The starting design is a nanobody set against a transcriptional regulator from Rickettsia, possibly a single domain of it. Residues are numbered sequentially along each chain, not by an antibody scheme.

Target: MDTKLISIVELPEFQKFAKDYLSEKECMEIINYIAANPNQGNIIRGTGGIRKLRFALTNNKGKSGGMRIIYFYHNENMPVFLITGFIKSKMENISQDTCNELKNLSKTLIKLYN

Starting nanobody: QVQLQESGGGLVQAGGSLRLSCAVSGSSSSFFFTGWYRQAPGKQREFVASISVGGPDRYRDSVKGRFTISRDNAKNTVYLQMNSLKPEDTAVYYCNALGLELKGGLTLKHYWGQGTQVTVSS

The two are predicted to dock like this:
């Protein structure tokens, strides 16, 4: 049996988001889900592999309501990085500049952690 | 506004020691990486050591075992302890930090200090 544990690194902006919007239980559930399913989030185009994953804030709030968690998973040889989160209404306007900065971040994380 | 301030440089004889400090001042910022770089006259700036959130401390091969990077979170300061100094360690040493800011959009911010001179005489 050869099961490899995936390390999670919470970047400070994720910690601020979690403190503001997530209970401890919700934060643990999100972390555990991403650790078990690091490839499930959709890649944000133009970011070099930064992913977003949707979570509901409350039960039965409709379609894609709630929040999105922004994270980076490259391979099993480095941690999964929890970068930040957005409430849906704030996330619908990801600018090209933000995508470019996320691309810079993904390349930087590979360089610093590989 | 965030500023990095290096201190602790100076003139030292070969075999001696110095401790460099990089103090953060200004508005609170969250860094995920802090490092030391150096630049000797006529050479490109080169990596020396770094400390990052959830990652290993890293060192240039030529300083491993002689230099130690550390962080004091209470003082918001990163240190470089330099032991067994050699003339080839002579350079201006720069503190560098990377952080993310959410201000109208997500921005990767690079911060540099102004540098502190280290001179190692034979």
């Amino acid at each position: 049996m050869d099961t490899k544990l995936i390390s999670i690194v919470e970047l400070p902006e994720f910690q601020k988001f979690a403190k503001d919007y997530l209970s401890e239980k919700e934060c643990m559930e999100i972390i555990n889900y991403i650790a078990a399913n690091p490839n499930q989030g959709n890649i944000i185009r133009g970011t070099g592999g930064i992913r977003k994953l949707r979570f509901a804030l409350t039960n039965n709030k409709g379609k894609s309501g709630g929040m999105r968690i922004i994270y980076f998973y490259h391979n099993e040889n480095m941690p999964v990085f929890l970068i930040t989160g957005f409430i849906k209404s704030k996330m619908e306007n990801i600018s090209q500049d933000t995508c470019n900065e996320l691309k810079n971040l993904s390349k930087t994380l590979i360089k610093l952690y590989n | 506004q965030v500023q990095l301030q290096e201190s602790g440089g100076g003139l030292v004889q070969a075999g001696g020691s110095l401790r460099l400090s990089c103090a953060v001042s200004g508005s609170s910022s969250s860094f995920f990486f802090t490092g030391w770089y150096r630049q000797a006259p006529g050479k490109q700036r080169e990596f020396v050591a770094s400390i990052s959130v959830g990652g290993p401390d890293r060192y240039r091969d030529s300083v491993k075992g002689r230099f130690t990077i550390s962080r004091d979170n209470a003082k918001n300061t990163v240190y470089l302890q330099m032991n067994s100094l050699k003339p080839e360690d002579t350079a201006v040493y720069y503190c560098n930090a990377l952080g993310l800011e959410l201000k109208g959009g997500l921005t990767l911010k690079h911060y540099w200090g102004q540098g502190t001179q280290v001179t190692v005489s034979s």

The nanobody lies mainly along the target's C-terminal helix. In CDR1, S30 rests on target P12, F32 on target L11, L105 and L109, and F33 on target L112. In CDR2, S52 meets target Y113, V53 meets target V9 and hydrogen-bonds through its backbone to Y113, and R58 bonds to the backbone of target N114. In CDR3, L100 contacts target L105 and L106 contacts target L102, while L108 lies against target N104 and L105 and makes a backbone hydrogen bond to target E101.

All structures and binding changes here are computed, not measured. Each round makes substitutions in the incumbent, the best nanobody so far.

## Round 1

Problem: Binder F31 grazes target P12, R58 bonds to target N114, and L108 holds target E101, N104 and L105. Is F31Y+R58H+L108M predicted to improve on the incumbent?

Solution: No, it's a step backward, with no reliable pose. Histidine may be too short to replace arginine's hydrogen bond, but the substitutions cannot be separated.

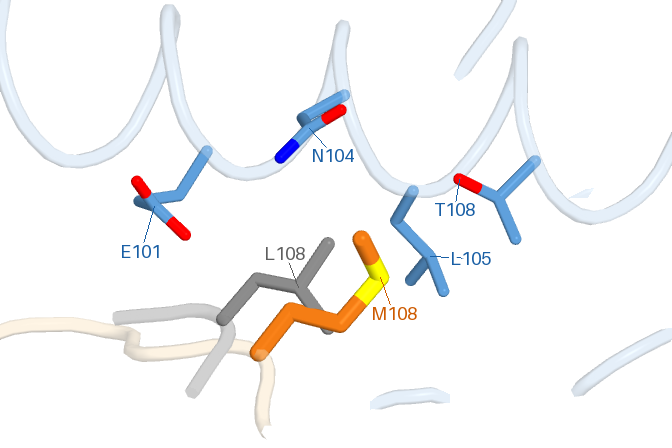
L108M near target E101, N104, L105 and T108, with the old side chain gray, the new one orange and target residues blue. Dashes in these pictures mark polar contacts in a single prediction; only those that persist from model to model count as bonds in the text.

## Round 2

Problem: Binder F31 brushes target P12, G54 skims target V9, P79 and Y113, and L100 rests on target L105. For F31V+G54S+L100Y, is the prediction a gain, loss or wash?

Solution: A loss, and the placement becomes uncertain. Tyrosine's bulk and hydroxyl may suit the nonpolar L105 surface less well than leucine does.

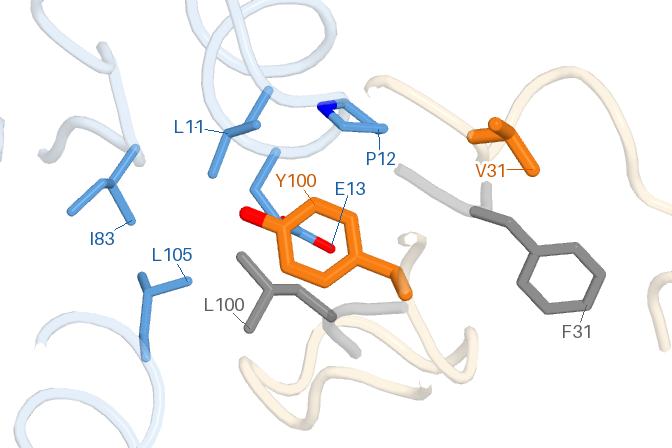
L100Y and F31V near target L11, P12, E13 and L105.

## Round 3

Problem: Binder G54, L102 and G105 only graze the target, around V9, E13 and T98 respectively. Does G54D+L102H+G105L strengthen or weaken the modelled complex?

Solution: It weakens it, leaving no dependable pose. Replacing the glycines may restrict the loops, and aspartate brings charge to a largely nonpolar patch.

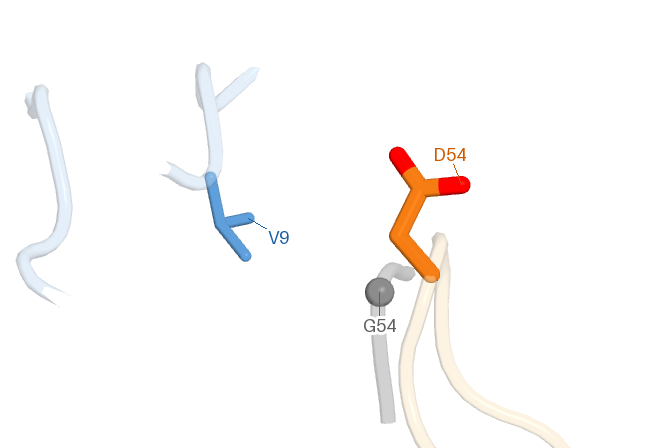
G54D near target V9, with the variant laid onto the incumbent's pose.

## Round 4

Problem: Binder G105 brushes target T98, and L106 sits against target L102. Is G105A+L106P expected to bind better?

Solution: No, it's on par, so the incumbent stays. The pose shifts: A105 grazes target E101, P106 meets target E101 and L105, and F32 gains target V9, F81 and L112. Binder L108 loses its hydrogen bond and its contact with target L105, so gains and losses plausibly cancel.

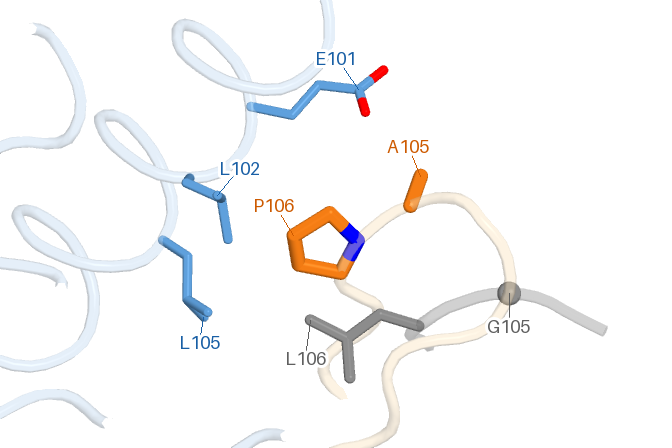
L106P and G105A near target E101, L102 and L105, with the old binder laid onto the new pose.

## Round 5

Problem: Binder F33 covers target L112, R58 bonds to target N114, and L106 contacts target L102. Is F33L+R58E+L106I a predicted gain, loss or wash?

Solution: A loss, without a trustworthy pose. Glutamate cannot donate arginine's hydrogen bond to a backbone carbonyl, and the reshaped hydrophobic side chains may also fit less well.

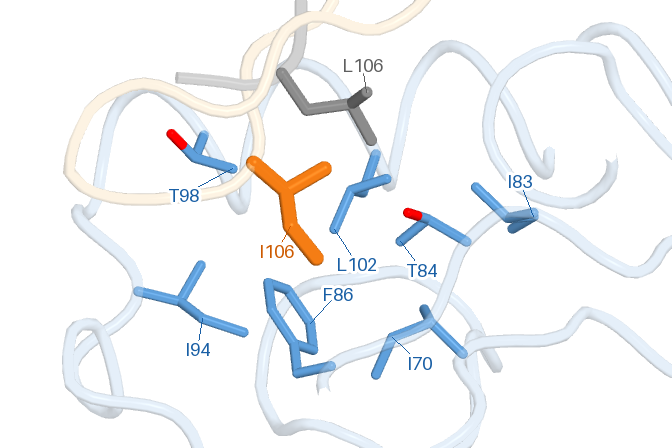
L106I near target I83, F86, T98 and L102.

## Round 6

Problem: Binder G54 and G55 both skim target Y113, and R58 bonds to target N114. Should G54V+G55M+R58Y strengthen or weaken the computed complex?

Solution: It weakens it, and no clear binding mode emerges. The CDR2 turn may need glycine's backbone freedom, though losing arginine could also be responsible.

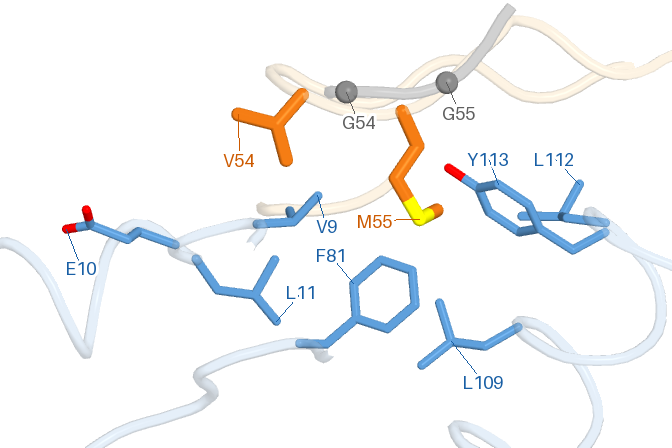
G54V and G55M near target V9, F81, L112 and Y113.

## Round 7

Problem: Binder G54 and G55 lie lightly against target Y113, and L106 against target L102. Does G54F+G55I+L106Q improve predicted binding?

Solution: No, it's a step backward, with the pose unresolved. Large side chains may crowd the turn, while glutamine puts a polar amide where leucine met leucine.

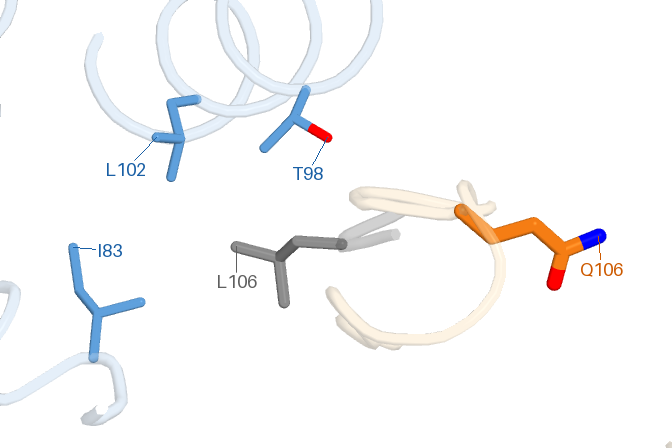
L106Q near target I83, T98 and L102, with the variant laid onto the incumbent's pose.

## Round 8

Problem: Binder S30 rests on target P12, and G54 grazes target V9, P79 and Y113. Does the model make S30R+G54A a gain, loss or wash?

Solution: A loss, with no settled placement. Even a methyl group may be unwelcome at 54, although the long, charged R30 is an equally possible cause.

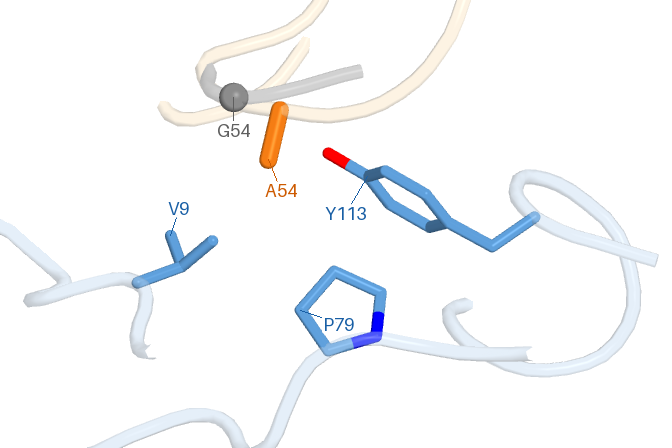
G54A near target V9, P79 and Y113.

## Round 9

Problem: Binder G55 brushes target Y113, L98 brushes target T108 and L112, and L106 contacts target L102. Is G55K+L98F+L106V predicted to strengthen or weaken the complex?

Solution: It weakens it, and the pose is unreliable. Valine has less reach than leucine, and the other substitutions add bulk that may not fit.

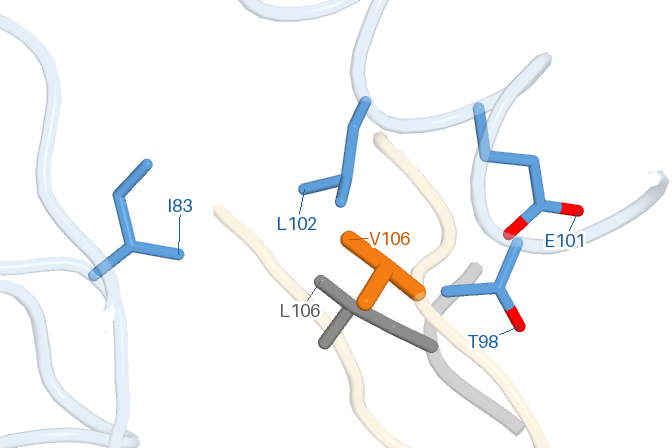
L106V near target I83, T98, E101 and L102.

## Round 10

Problem: Binder S52 touches target Y113, while binder E101 has no lasting target contact. Is S52I+E101L a predicted improvement?

Solution: Yes, a large one, and it becomes the incumbent. I52 lies against target F81 as well as Y113. Binder L101 grazes target E13, and binder L102 settles onto it, while the S30 contact loosens and V53's hydrogen bond goes. Isoleucine probably suits the aromatic patch better than serine, and removing glutamate may ease repulsion from E13. Either could carry the gain.

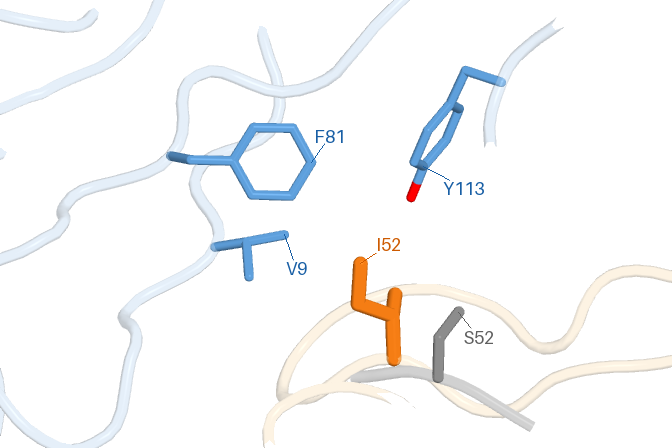
S52I near target V9, F81 and Y113.

## Round 11

Problem: Binder F31 grazes target P12, L98 grazes target T108 and L112, and L102 rests on target E13. Is F31Y+L98F+L102V an expected gain, loss or wash?

Solution: A large loss, with no convincing pose. Valine may fall short of E13, but F31Y and L98F have each appeared in a losing variant already.

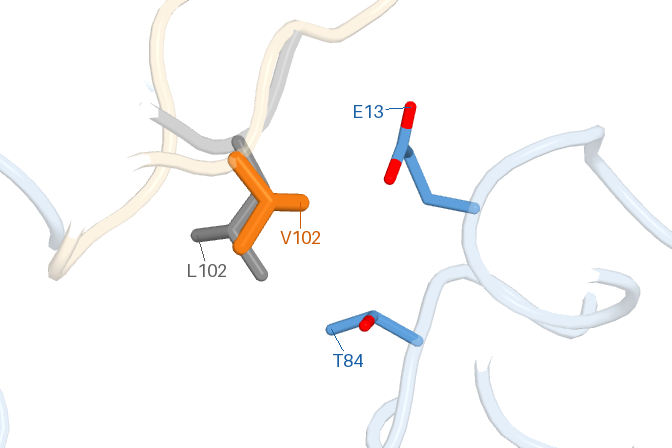
L102V near target E13 and T84.

## Round 12

Problem: Binder R58 now bonds to the backbone of target L112 and lies on Y113. Binder F31 brushes target P12, and L108 holds target E101, N104 and L105. Does F31M+R58F+L108N strengthen or weaken predicted binding?

Solution: It weakens it greatly, and the placement is uncertain. Phenylalanine cannot supply arginine's hydrogen bond, and asparagine is probably a poor partner for L105.

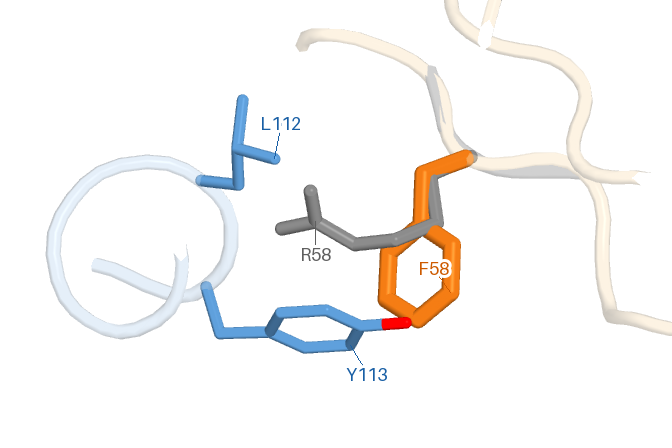
R58F near target L112 and Y113, with the variant laid onto the incumbent's pose.

## Round 13

Problem: Binder L101 grazes target E13, L102 rests on it, and T107 grazes target E101. Is L101K+L102Y+T107K predicted to beat the incumbent?

Solution: Yes, an improvement, and all three carry forward. Y102 keeps the contact with E13 and adds a backbone hydrogen bond to it. The lysines only brush target E13 and E101, but their positive charge may complement those glutamates.

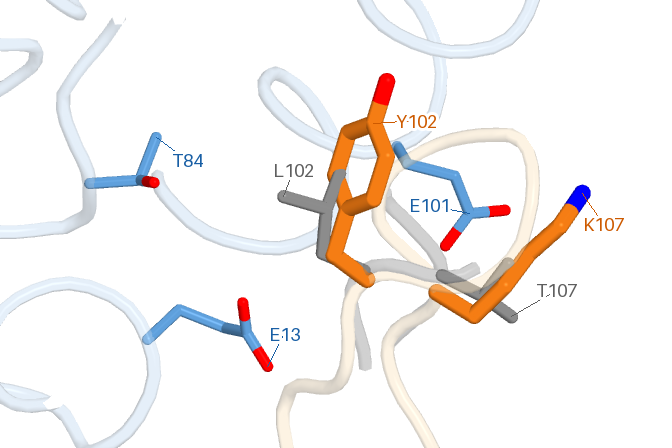
L102Y and T107K near target E13, T84 and E101.

## Round 14

Problem: Binder S30 skims target P12, K107 skims target E101, and L108 holds target E101, N104 and L105. Is S30G+K107R+L108F a computed gain, loss or wash?

Solution: A gain, giving a new incumbent. F108 keeps leucine's contacts and also reaches target T108, which binder L98 now presses against. G30 and R107 remain peripheral. The ring's broader coverage of the helix is the likeliest explanation, though it is not tested alone.

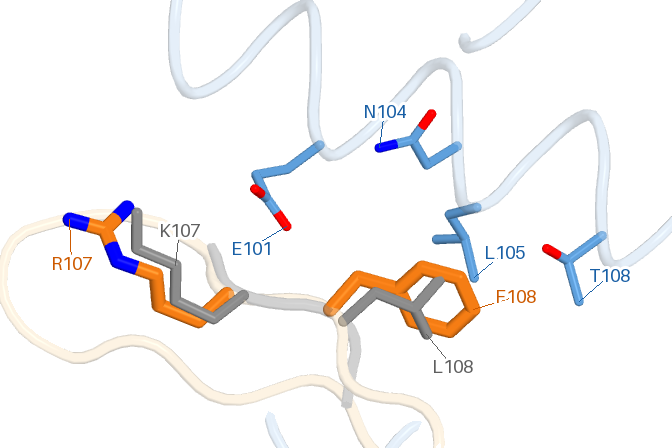
L108F and K107R near target E101, N104, L105 and T108.

## Round 15

Problem: Binder Y102 makes a backbone hydrogen bond to target E13, and G105 grazes target T98. Does Y102L+G105I strengthen or weaken the modelled complex?

Solution: It weakens it sharply. Binder L102 touches E13 without the bond, and I105 meets target E101. The pose shifts, bringing contacts with target L112 and V9 but separating F32 from target L105 and I52 from target F81, and breaking R58's bond to L112. Those displaced anchors probably account for the loss.

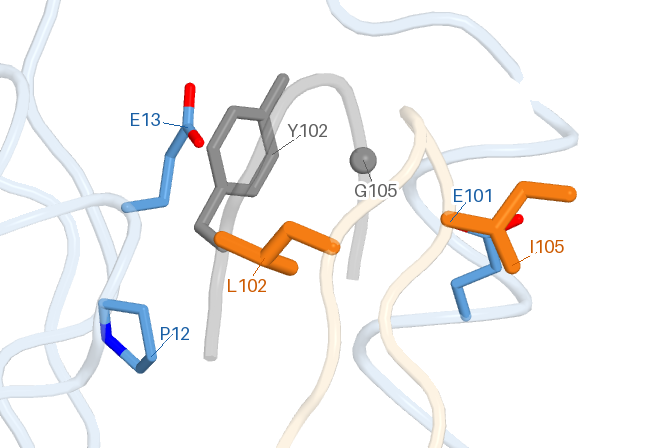
Y102L and G105I near target P12, E13 and E101, with the old binder laid onto the new pose.

## Round 16

Problem: Binder P56 has no persistent target contact, Y102 bonds to target E13, and G105 brushes target T98. Is P56E+Y102L+G105I expected to improve binding?

Solution: No, it's on par, and the incumbent stays. Binder L102 keeps the backbone bond, which therefore does not require tyrosine, and I105 meets target D97. Only P56E distinguishes this from round 15, yet E56 makes no lasting contact, so the contacts do not explain how it helps.

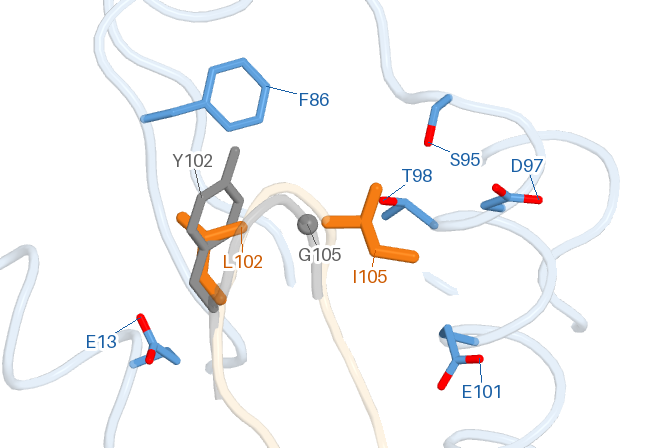
Y102L and G105I near target E13, D97, T98 and E101.

## Round 17

Problem: Binder Y102 bonds to target E13, G104 has no regular contact, and G105 skims target T98. Is Y102L+G104E+G105I a predicted gain, loss or wash?

Solution: A large loss, with no reliable pose. Glutamate near an acidic surface may hurt, but the other two substitutions fared as poorly without it in round 15.

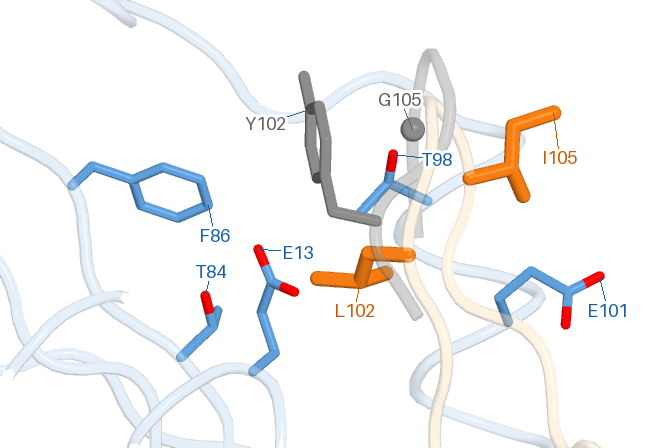
Y102L and G105I near target E13, F86, T98 and E101.

## Round 18

Problem: Binder G54 grazes target I8, G105 grazes target T98, and F108 holds target E101, N104, L105 and T108. Does G54N+G105E+F108L strengthen or weaken the predicted complex?

Solution: It weakens it greatly, despite new hydrogen bonds from N54 to the backbone of target E10 and from E105 to target S95 and T98. Binder L108 and L98 lose their hold on target T108, F32 loses target L109, and E105 sits close to the like-charged target D97. Lost packing and repulsion probably outweigh the new bonds.

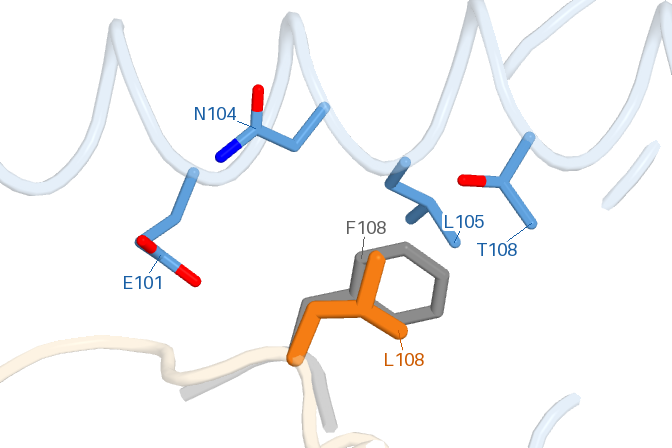
F108L near target E101, N104, L105 and T108.

## Round 19

Problem: Binder F32 spans target L11, L105 and L109, R58 holds target L112 and Y113, and R107 brushes target E101. Is F32V+R58W+R107N a predicted improvement?

Solution: No, it's a large step backward, with no credible pose. Valine is probably too small to bridge those leucines, and both arginines' charges are lost too.

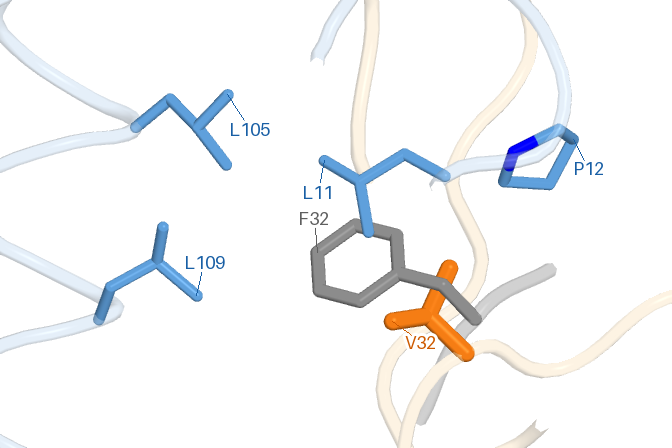
F32V near target L11, P12, L105 and L109.

## What the predictions favor

The best design comes from round 14 and carries S30G+S52I+E101K+L102Y+T107R+L108F. It is predicted to bind far better than the start, with a confidently modelled interface.

Final nanobody: QVQLQESGGGLVQAGGSLRLSCAVSGSSSGFFFTGWYRQAPGKQREFVASIIVGGPDRYRDSVKGRFTISRDNAKNTVYLQMNSLKPEDTAVYYCNALGLKYKGGLRFKHYWGQGTQVTVSS

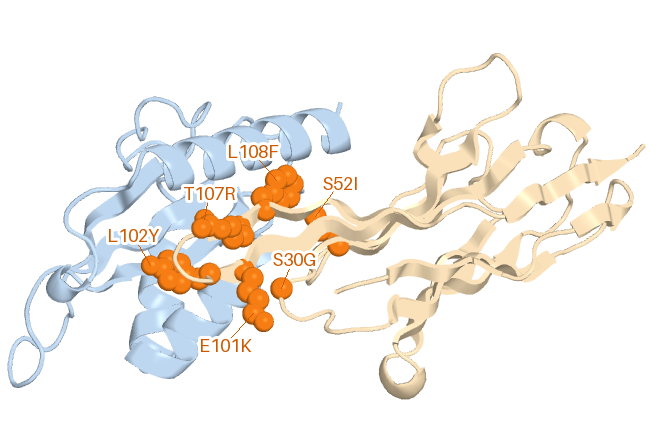
The final complex, with the target pale blue, the binder pale orange and side chains that differ from the start as orange spheres.

The predictions favor broad hydrophobic coverage of the target's C-terminal helix and the residues beside it. On the binder, that means aromatic rings at 32 (target L11, L105 and L109), 33 (target L112) and 108 (target N104, L105 and T108). It also means aliphatic side chains at 52 (target F81 and Y113), 98 (target T108) and 106 (target T98 and L102).

Polar anchors complete the interface: binder R58 bonds to the backbone of target L112, and binder 102 and 108 make backbone bonds to target E13 and E101. Positive side chains at binder 101 and 107 appear to suit those glutamates.

The predictions disfavor replacing binder R58, G54, G55 or F31, shrinking the anchoring rings, and placing negative charge near target D97. Replacing G105 is neutral at best. Because the substitutions come in groups, these preferences are inferences rather than proven effects of single residues.